# Mutating a minibinder against a grass glutathione transferase

The target is a glutathione transferase from Poaceae: IGAFDSPFSHRAEVALRLKGVPYELILEELHNKSELLLTSNPVHKKVPCSKPFWLAMWTDGEAQKGFMKEIKENFALLEAQLEGKRFFGGDTIGLVDIAACGFAHWLTVCEEVSGVTLVTAKEFPRLCRWAKEYASDEKVRACLPDRAQMLAHFTANKEMFMAMAKSMLPK

The starting minibinder is: SSKEEMIKEAKEEMEESMEILEALIEEVDEKLEELKDDDDSEEEYKELLELKLILILEALQAMFHFMQTIVYIMNNH

Backbone model:
């Protein structure tokens, strides 16, 4: 349920079309590394209440500003990794690029719907260039959902996204 | 209704995924802080940075996946 036109479906399809990009290894590696990290630090000092992408996109006011700052710090890390590279994988699309598909296609639609600007070419020129090149690859492009349809669907559900975001704010 | 139950389940799944990813990012950040002054750990530091990038991207993907799930539920009811 809910897999149609999602980034998850895109990642699987691109991995199959590109051959040699092991989608299952991405998930397996994440699982293995997360198990190691969780077992090495059992301390639970923080309440897990931060969902910065969702809250930055669909809230407003002072709360939004904090989430925006956190997300931009994360985008700066991604921007730095593209120095001197066409793709995160170097000259060709690799595992990190496929994991980043949401940035390339879904993010700009969400920004248009919400009116929130998270990424500009002035702040993140490499990420913006990368997004265009990723989305323009022939095999990738074939796997991307229709932008106009996605825009219409997200717009129709904007109020629900905002209401859910407000319900997730810390007390 | 069935629609409301499916939306609630999707929201809970997204919240669980975000909590796990946030906890993992925090653990990676603590480990990175431990290693940043240790020249002998450069390869481990680099691997942890790559893992952090993947976790950040997975958090973004989880948001978009949830939005598409909502669209799917709403269009089929």
């Amino acid at each position: 349920i809910g897999a149609f036109d999602s980034p998850f479906s895109h990642r699987a399809e691109v991995a199959l079309r590109l051959k040699g990009v092991p989608y299952e290894l991405i998930l397996e590696e994440l699982h293995n590394k997360s198990e190691l990290l969780l077992t090495s630090n059992p301390v639970h000092k923080k309440v897990p209440c931060s969902k910065p992408f969702w809250l930055a996109m669909w809230t407003d006011g002072e709360a939004q500003k904090g989430f925006m700052k956190e997300i931009k710090e994360n985008f700066a890390l991604l921007e730095a990794q593209l120095e001197g590279k066409r793709f995160f994988g170097g000259d060709t699309i690799g595992l990190v690029d496929i994991a980043a598909c949401g940035f390339a296609h879904w993010l700009t639609v969400c920004e248009e719907v919400s009116g929130v600007t998270l990424v500009t070419a002035k702040e993140f020129p490499r990420l913006c260039r990368w997004a265009k090149e990723y989305a323009s690859d022939e095999k990738v492009r074939a796997c991307l959902p229709d932008r106009a349809q996605m825009l219409a669907h997200f717009t129709a559900n904007k109020e629900m996204f905002m209401a859910m975001a407000k319900s997730m704010l810390p007390k | 209704s069935s629609k409301e139950e499916m939306i609630k389940e999707a929201k809970e799944e997204m919240e669980e995924s975000m909590e796990i990813l946030e906890a993992l990012i925090e653990e990676v950040d603590e480990k990175l802080e431990e290693l940043k002054d240790d020249d002998d750990s450069e390869e481990e530091y680099k691997e942890l940075l790559e893992l952090k990038l993947i976790l950040i991207l997975e958090a973004l993907q989880a948001m978009f996946h949830f939005m598409q799930t909502i669209v799917y539920i709403m269009n089929n009811h």

All structures here are computed, and each mutation's effect on binding is inferred from those predictions rather than measured.

1. Taken as a pair, E15I/L24P appears in the model to disfavor binding. In the binder's first helix, E15 lies against target K51 and M168, and L24 against target S34, L37 and L38. The replacements only graze M168 and L38. Proline also suits helices poorly, though either mutation could be responsible. The starting sequence remains the working design.

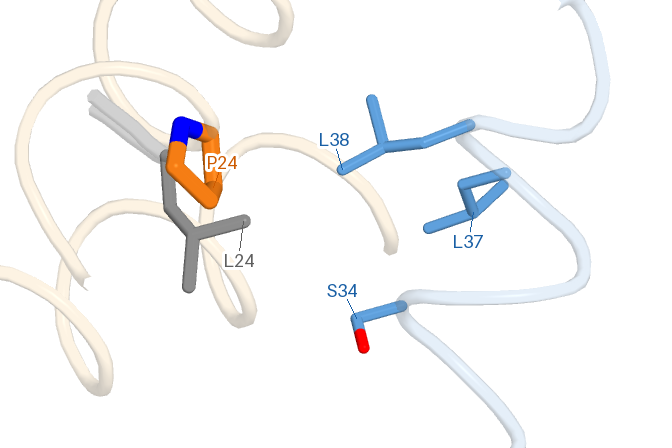
L24P beside target S34, L37 and L38, with the old side chain gray, the new one orange and target residues blue. Here and below, any dashes link polar atoms that lie close in one sampled model; only those that persist from model to model count as bonds in the text.

2. For the I70V mutant, predicted binding probably persists unchanged. In the binder's second helix, I70 touches target N157 and F161. The shorter valine keeps only F161, which may be the contact that matters more. The mutation is not kept.

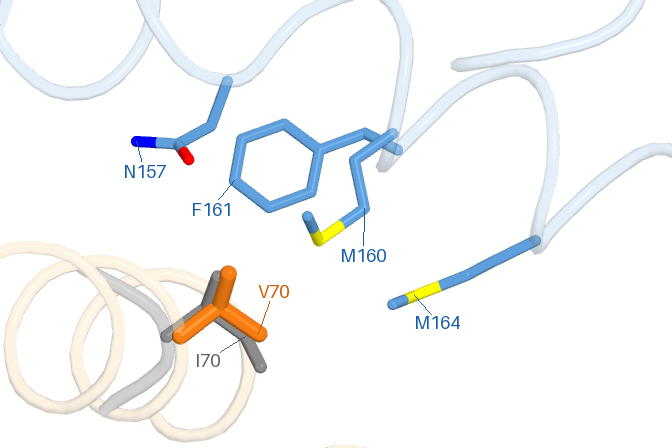
I70V with target N157, M160, F161 and M164.

3. Assuming the binder acquires L57F/F64W/M67L, the complex is expected to be far less stable. These second-helix positions fill largely hydrophobic sites on the target: L57 by L78, A99 and A100, F64 by P7, W106 and L107, and M67 by W54, W58, F154 and F161. The mutant cannot be placed reliably. Larger rings and a branched leucine may fit badly despite being nonpolar, and the set is dropped.

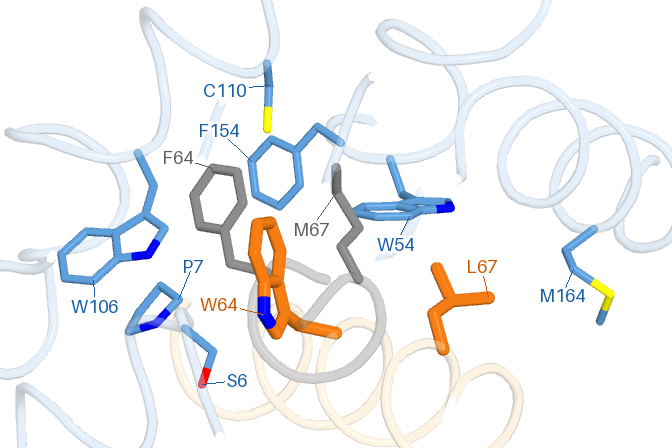
F64W and M67L among target P7, W54, W106, C110 and F154.

4. If N75E is introduced, the predicted verdict for binding is improvement. Near the end of the binder's second helix, N75 scarcely reaches target H153. Glutamate hydrogen-bonds to both H153 and N157, plausibly because it is longer and its carboxylate is a good acceptor. N75E enters the working design.

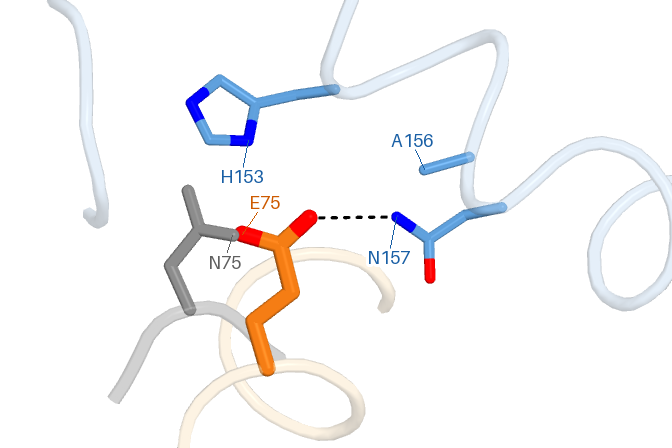
N75E with target H153, A156 and N157.

5. The next change is Q61K/F64D/M74F, and the modelled hold on the target is far looser. Binder Q61 touches target P7 and F8 and hydrogen-bonds to the backbone of A99, F64 occupies its hydrophobic site, and M74 rests on target M160. No dependable arrangement emerges for the mutant. Burying new charges at 61 and 64 is a likely cost, although no mutation is tested alone. All are discarded.

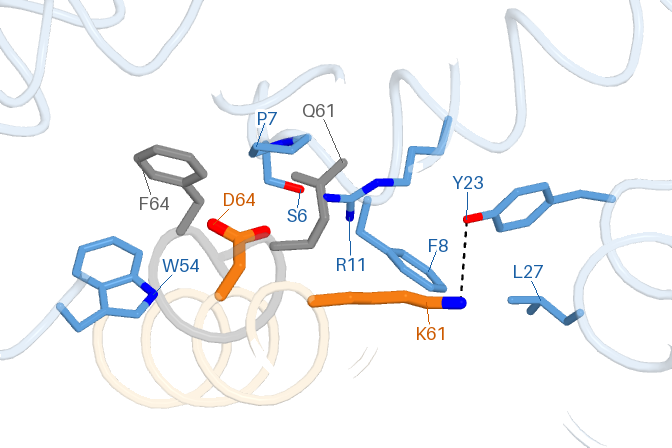
Q61K and F64D near target S6, P7, F8 and R11.

6. Taken together, the first-helix mutations K11H/E15Y/M18E appear binding-neutral in the prediction. H11 keeps lysine's contacts with target M164 and M168 but loses its hydrogen bond to S167. Y15 and E18 leave target K51 for P48, and E18 hydrogen-bonds to the loop at C49 and S50. Gains and losses may cancel, and the working design stays as it is.

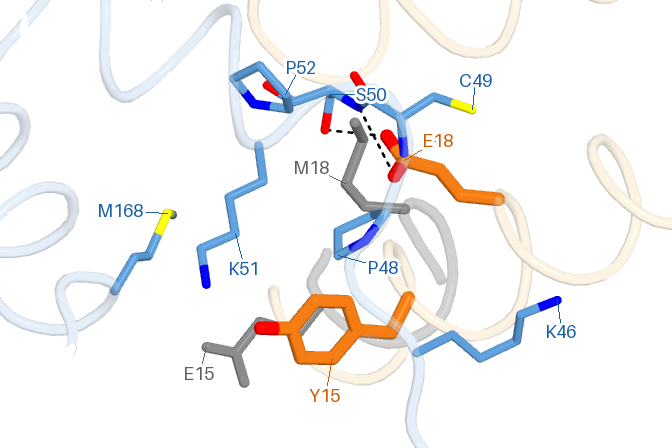
M18E and E15Y along target P48, C49, S50 and K51.

7. For the E27L/Q61M/Q68L mutant, computed binding probably deteriorates. Each original binder residue makes hydrogen bonds to the target: E27 to N41, Q61 to the A99 backbone, and Q68 to W106 and the F4 backbone. The nonpolar replacements lose these bonds while adding contacts with target L38, R11, C101 and I1. The extra packing seems a poor exchange, and the mutant is set aside.

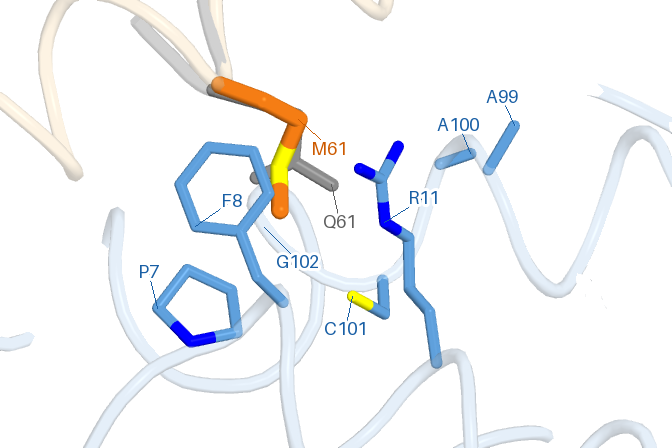
Q61M with target P7, F8, R11, A99 and C101.

8. Assuming the binder acquires E22R/M67W, the predicted complex is much less stable. Binder E22 lies on target S50, close to the like charge of target E70, so arginine might seem helpful. M67, however, sits among the target's aromatic rings, where rigid tryptophan may not fit. The model finds no convincing binding mode, which leaves the cause unsettled. Neither mutation is retained.

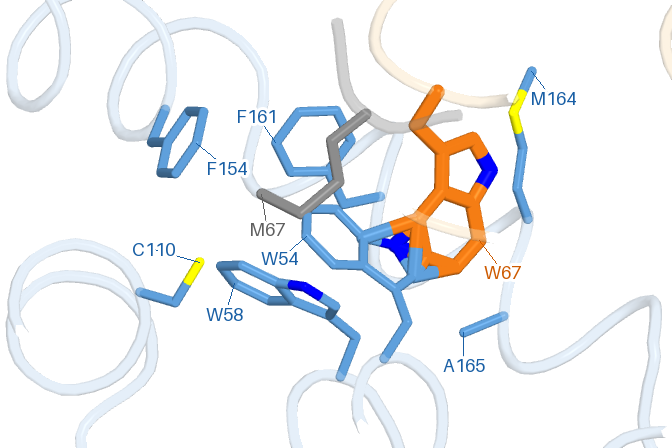
M67W among target W54, W58, C110, F154 and F161.

9. If E58L/V71L/E75L is introduced, the expected result is severe impairment of binding. Leucine can form neither the salt bridge from binder E58 to target R11 nor the hydrogen bonds of E75. It also adds bulk where V71 meets target H153, F154 and N157. Any of these could contribute, as the mutant's position on the target is too uncertain to interpret. The working design is unchanged.

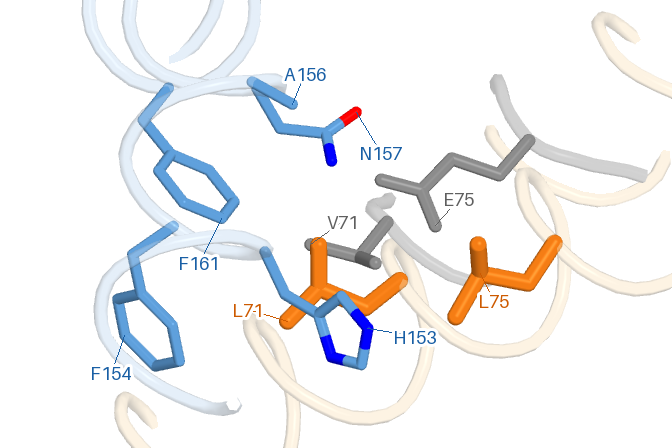
V71L and E75L beside target H153, F154, N157 and F161.

10. With the change E22D/M63E, the binder's predicted hold is tighter. Binder M63 rests on target F53, W54 and M57. Glutamate gives up M57 but reaches K51 and hydrogen-bonds to the backbone of F53 and W54, whose amide groups probably suit a carboxylate. The shorter D22 keeps target S50, adds V47 and is no longer close to E70. Either mutation may help, and both join the working design.

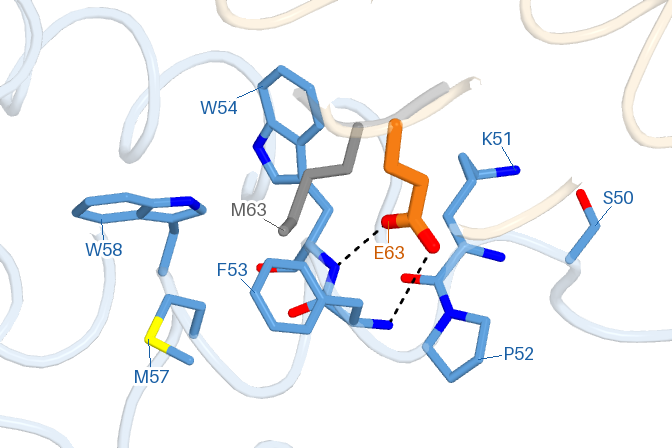
M63E with target K51, F53, W54 and M57.

11. Taken as a set, L21Q/L49K/F64D appears to strongly disfavor binding in the model. Binder position 21 has no consistent target contact before or after, and K49 only brushes target Q81, which L49 lay against. D64 touches just P7, abandoning phenylalanine's contacts with target F53, G102, W106, L107 and C110, and the binder shifts. Emptying this hydrophobic site is the likeliest cause, though it is not isolated. The set is rejected.

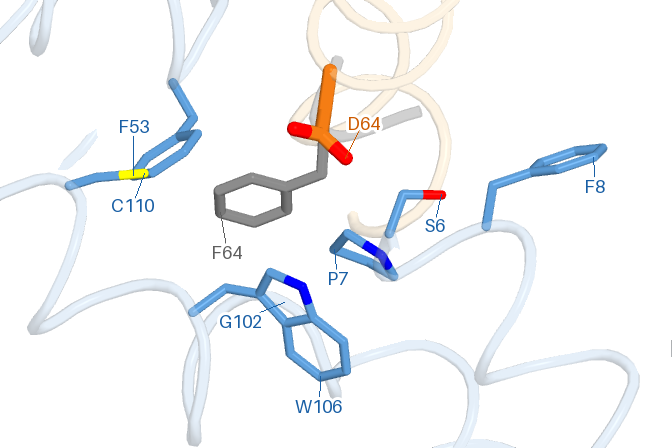
F64D with target P7, F53, G102, W106 and C110.

12. For the A23N mutant, binding is predicted to stay about the same. In the binder's first helix, alanine just skims target L37, and asparagine is similarly marginal against L38 and K45. The position seems too peripheral for this swap to matter, so A23 stays.

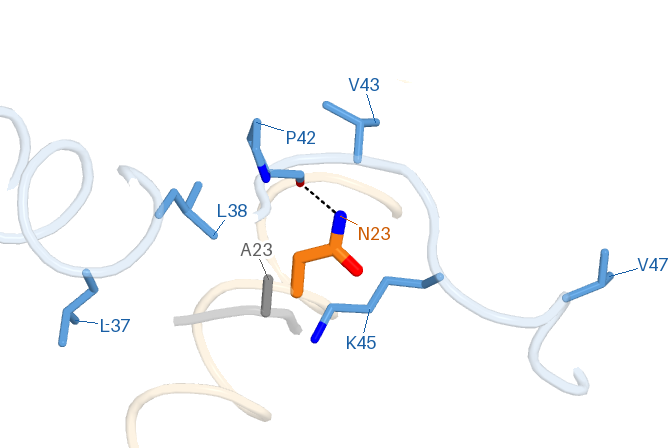
A23N near target L37, L38 and K45.

13. Assuming the binder acquires E75L alone, the modelled complex is less stable. Both side chains touch target H153, and E75 shows no hydrogen bond in this model of the working design, so the contacts explain little. The earlier gain from N75E suggests that this polar patch prefers a long hydrogen-bond acceptor. E75 is retained.

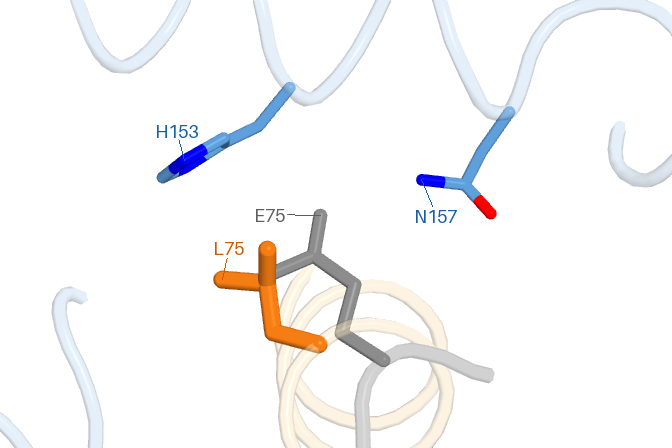
E75L with target H153 and N157.

14. If D22Y/E75L is introduced, the computed verdict is essentially no change in binding. Binder L75 again touches target H153, while Y22 keeps target S50 and trades V47 for P52. Because E75L alone is unfavorable, tyrosine seems to compensate, perhaps by laying its ring against the proline. D22Y is not tested alone, and the pair is not adopted.

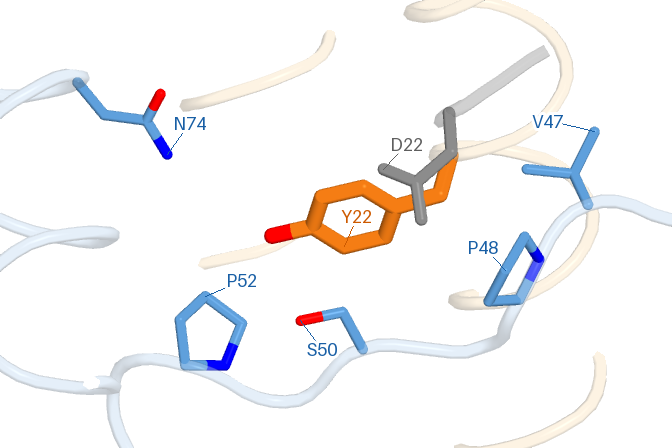
D22Y with target V47, S50 and P52.

15. The change is M18L/Q61N/V71T, and the expected hold on the target is tighter. Binder L18 keeps target K51 and exchanges S50 for C49. N61 retains glutamine's contact with target F8 and its hydrogen bond to the A99 backbone, while adding P7 and a bond to the G102 backbone. T71 stays on target H153 and N157 but leaves F154. A shorter amide at 61 and a hydroxyl near polar neighbors may both help, but the credit cannot be divided. All three are carried forward.

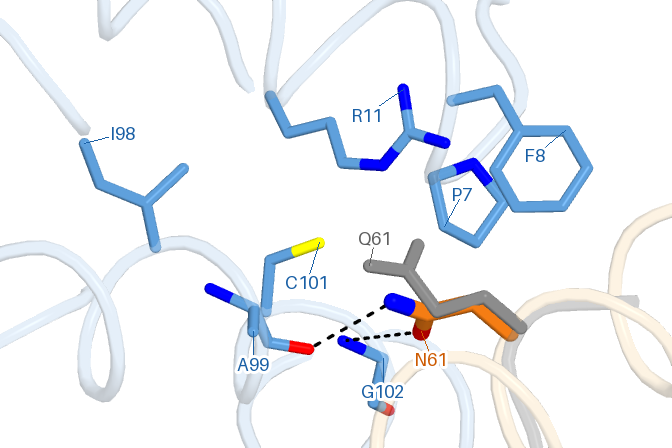
Q61N with target P7, F8, A99 and G102.

The best design overall carries M18L/E22D/Q61N/M63E/V71T/N75E. It is predicted to bind far better than the starting design, with a confidently modelled interface.

Its sequence is: SSKEEMIKEAKEEMEESLEILDALIEEVDEKLEELKDDDDSEEEYKELLELKLILILEALNAEFHFMQTITYIMENH

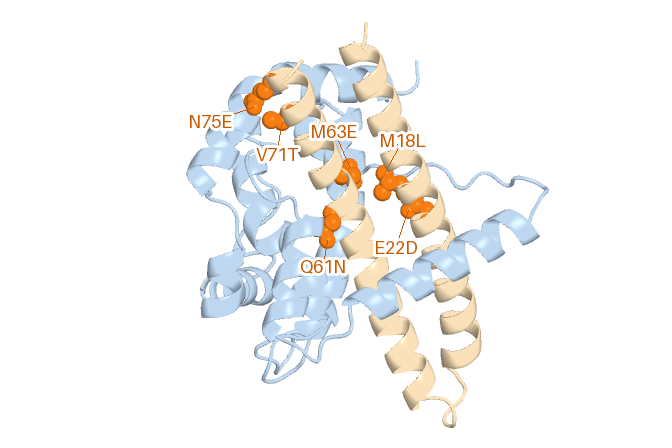
The final complex, with the target pale blue, the binder pale orange and side chains that differ from the start as orange spheres.

For this target, the predictions favor a binder whose second helix carries a closely fitted hydrophobic core: L57 against target L78, A99 and A100, F64 against W106 and its neighbors, and flexible M67 among W54, W58, F154 and F161. Mutants with larger rings in this core, or aspartate at 64, all fare very poorly, although each has other mutations too.

Around that core, the models favor polar side chains with definite partners. These are an amide at binder position 61 for the target's A99 and G102 backbone, glutamate at 63 for the F53 and W54 backbone, E58 for R11, and Q68 for W106 and the backbone of F4 and D5. Glutamate at 75, facing target H153 and N157, has the most direct support, and small, polar T71 is compatible with the same patch.

The binder's first helix appears more tolerant, with several residue types accommodated at 18 and 22 along the target's C49–K51 loop. The predictions argue against enlarging the core residues, placing charge in the hydrophobic sites or trading the second helix's hydrogen bonds for nonpolar contact, and more tentatively against proline within a helix.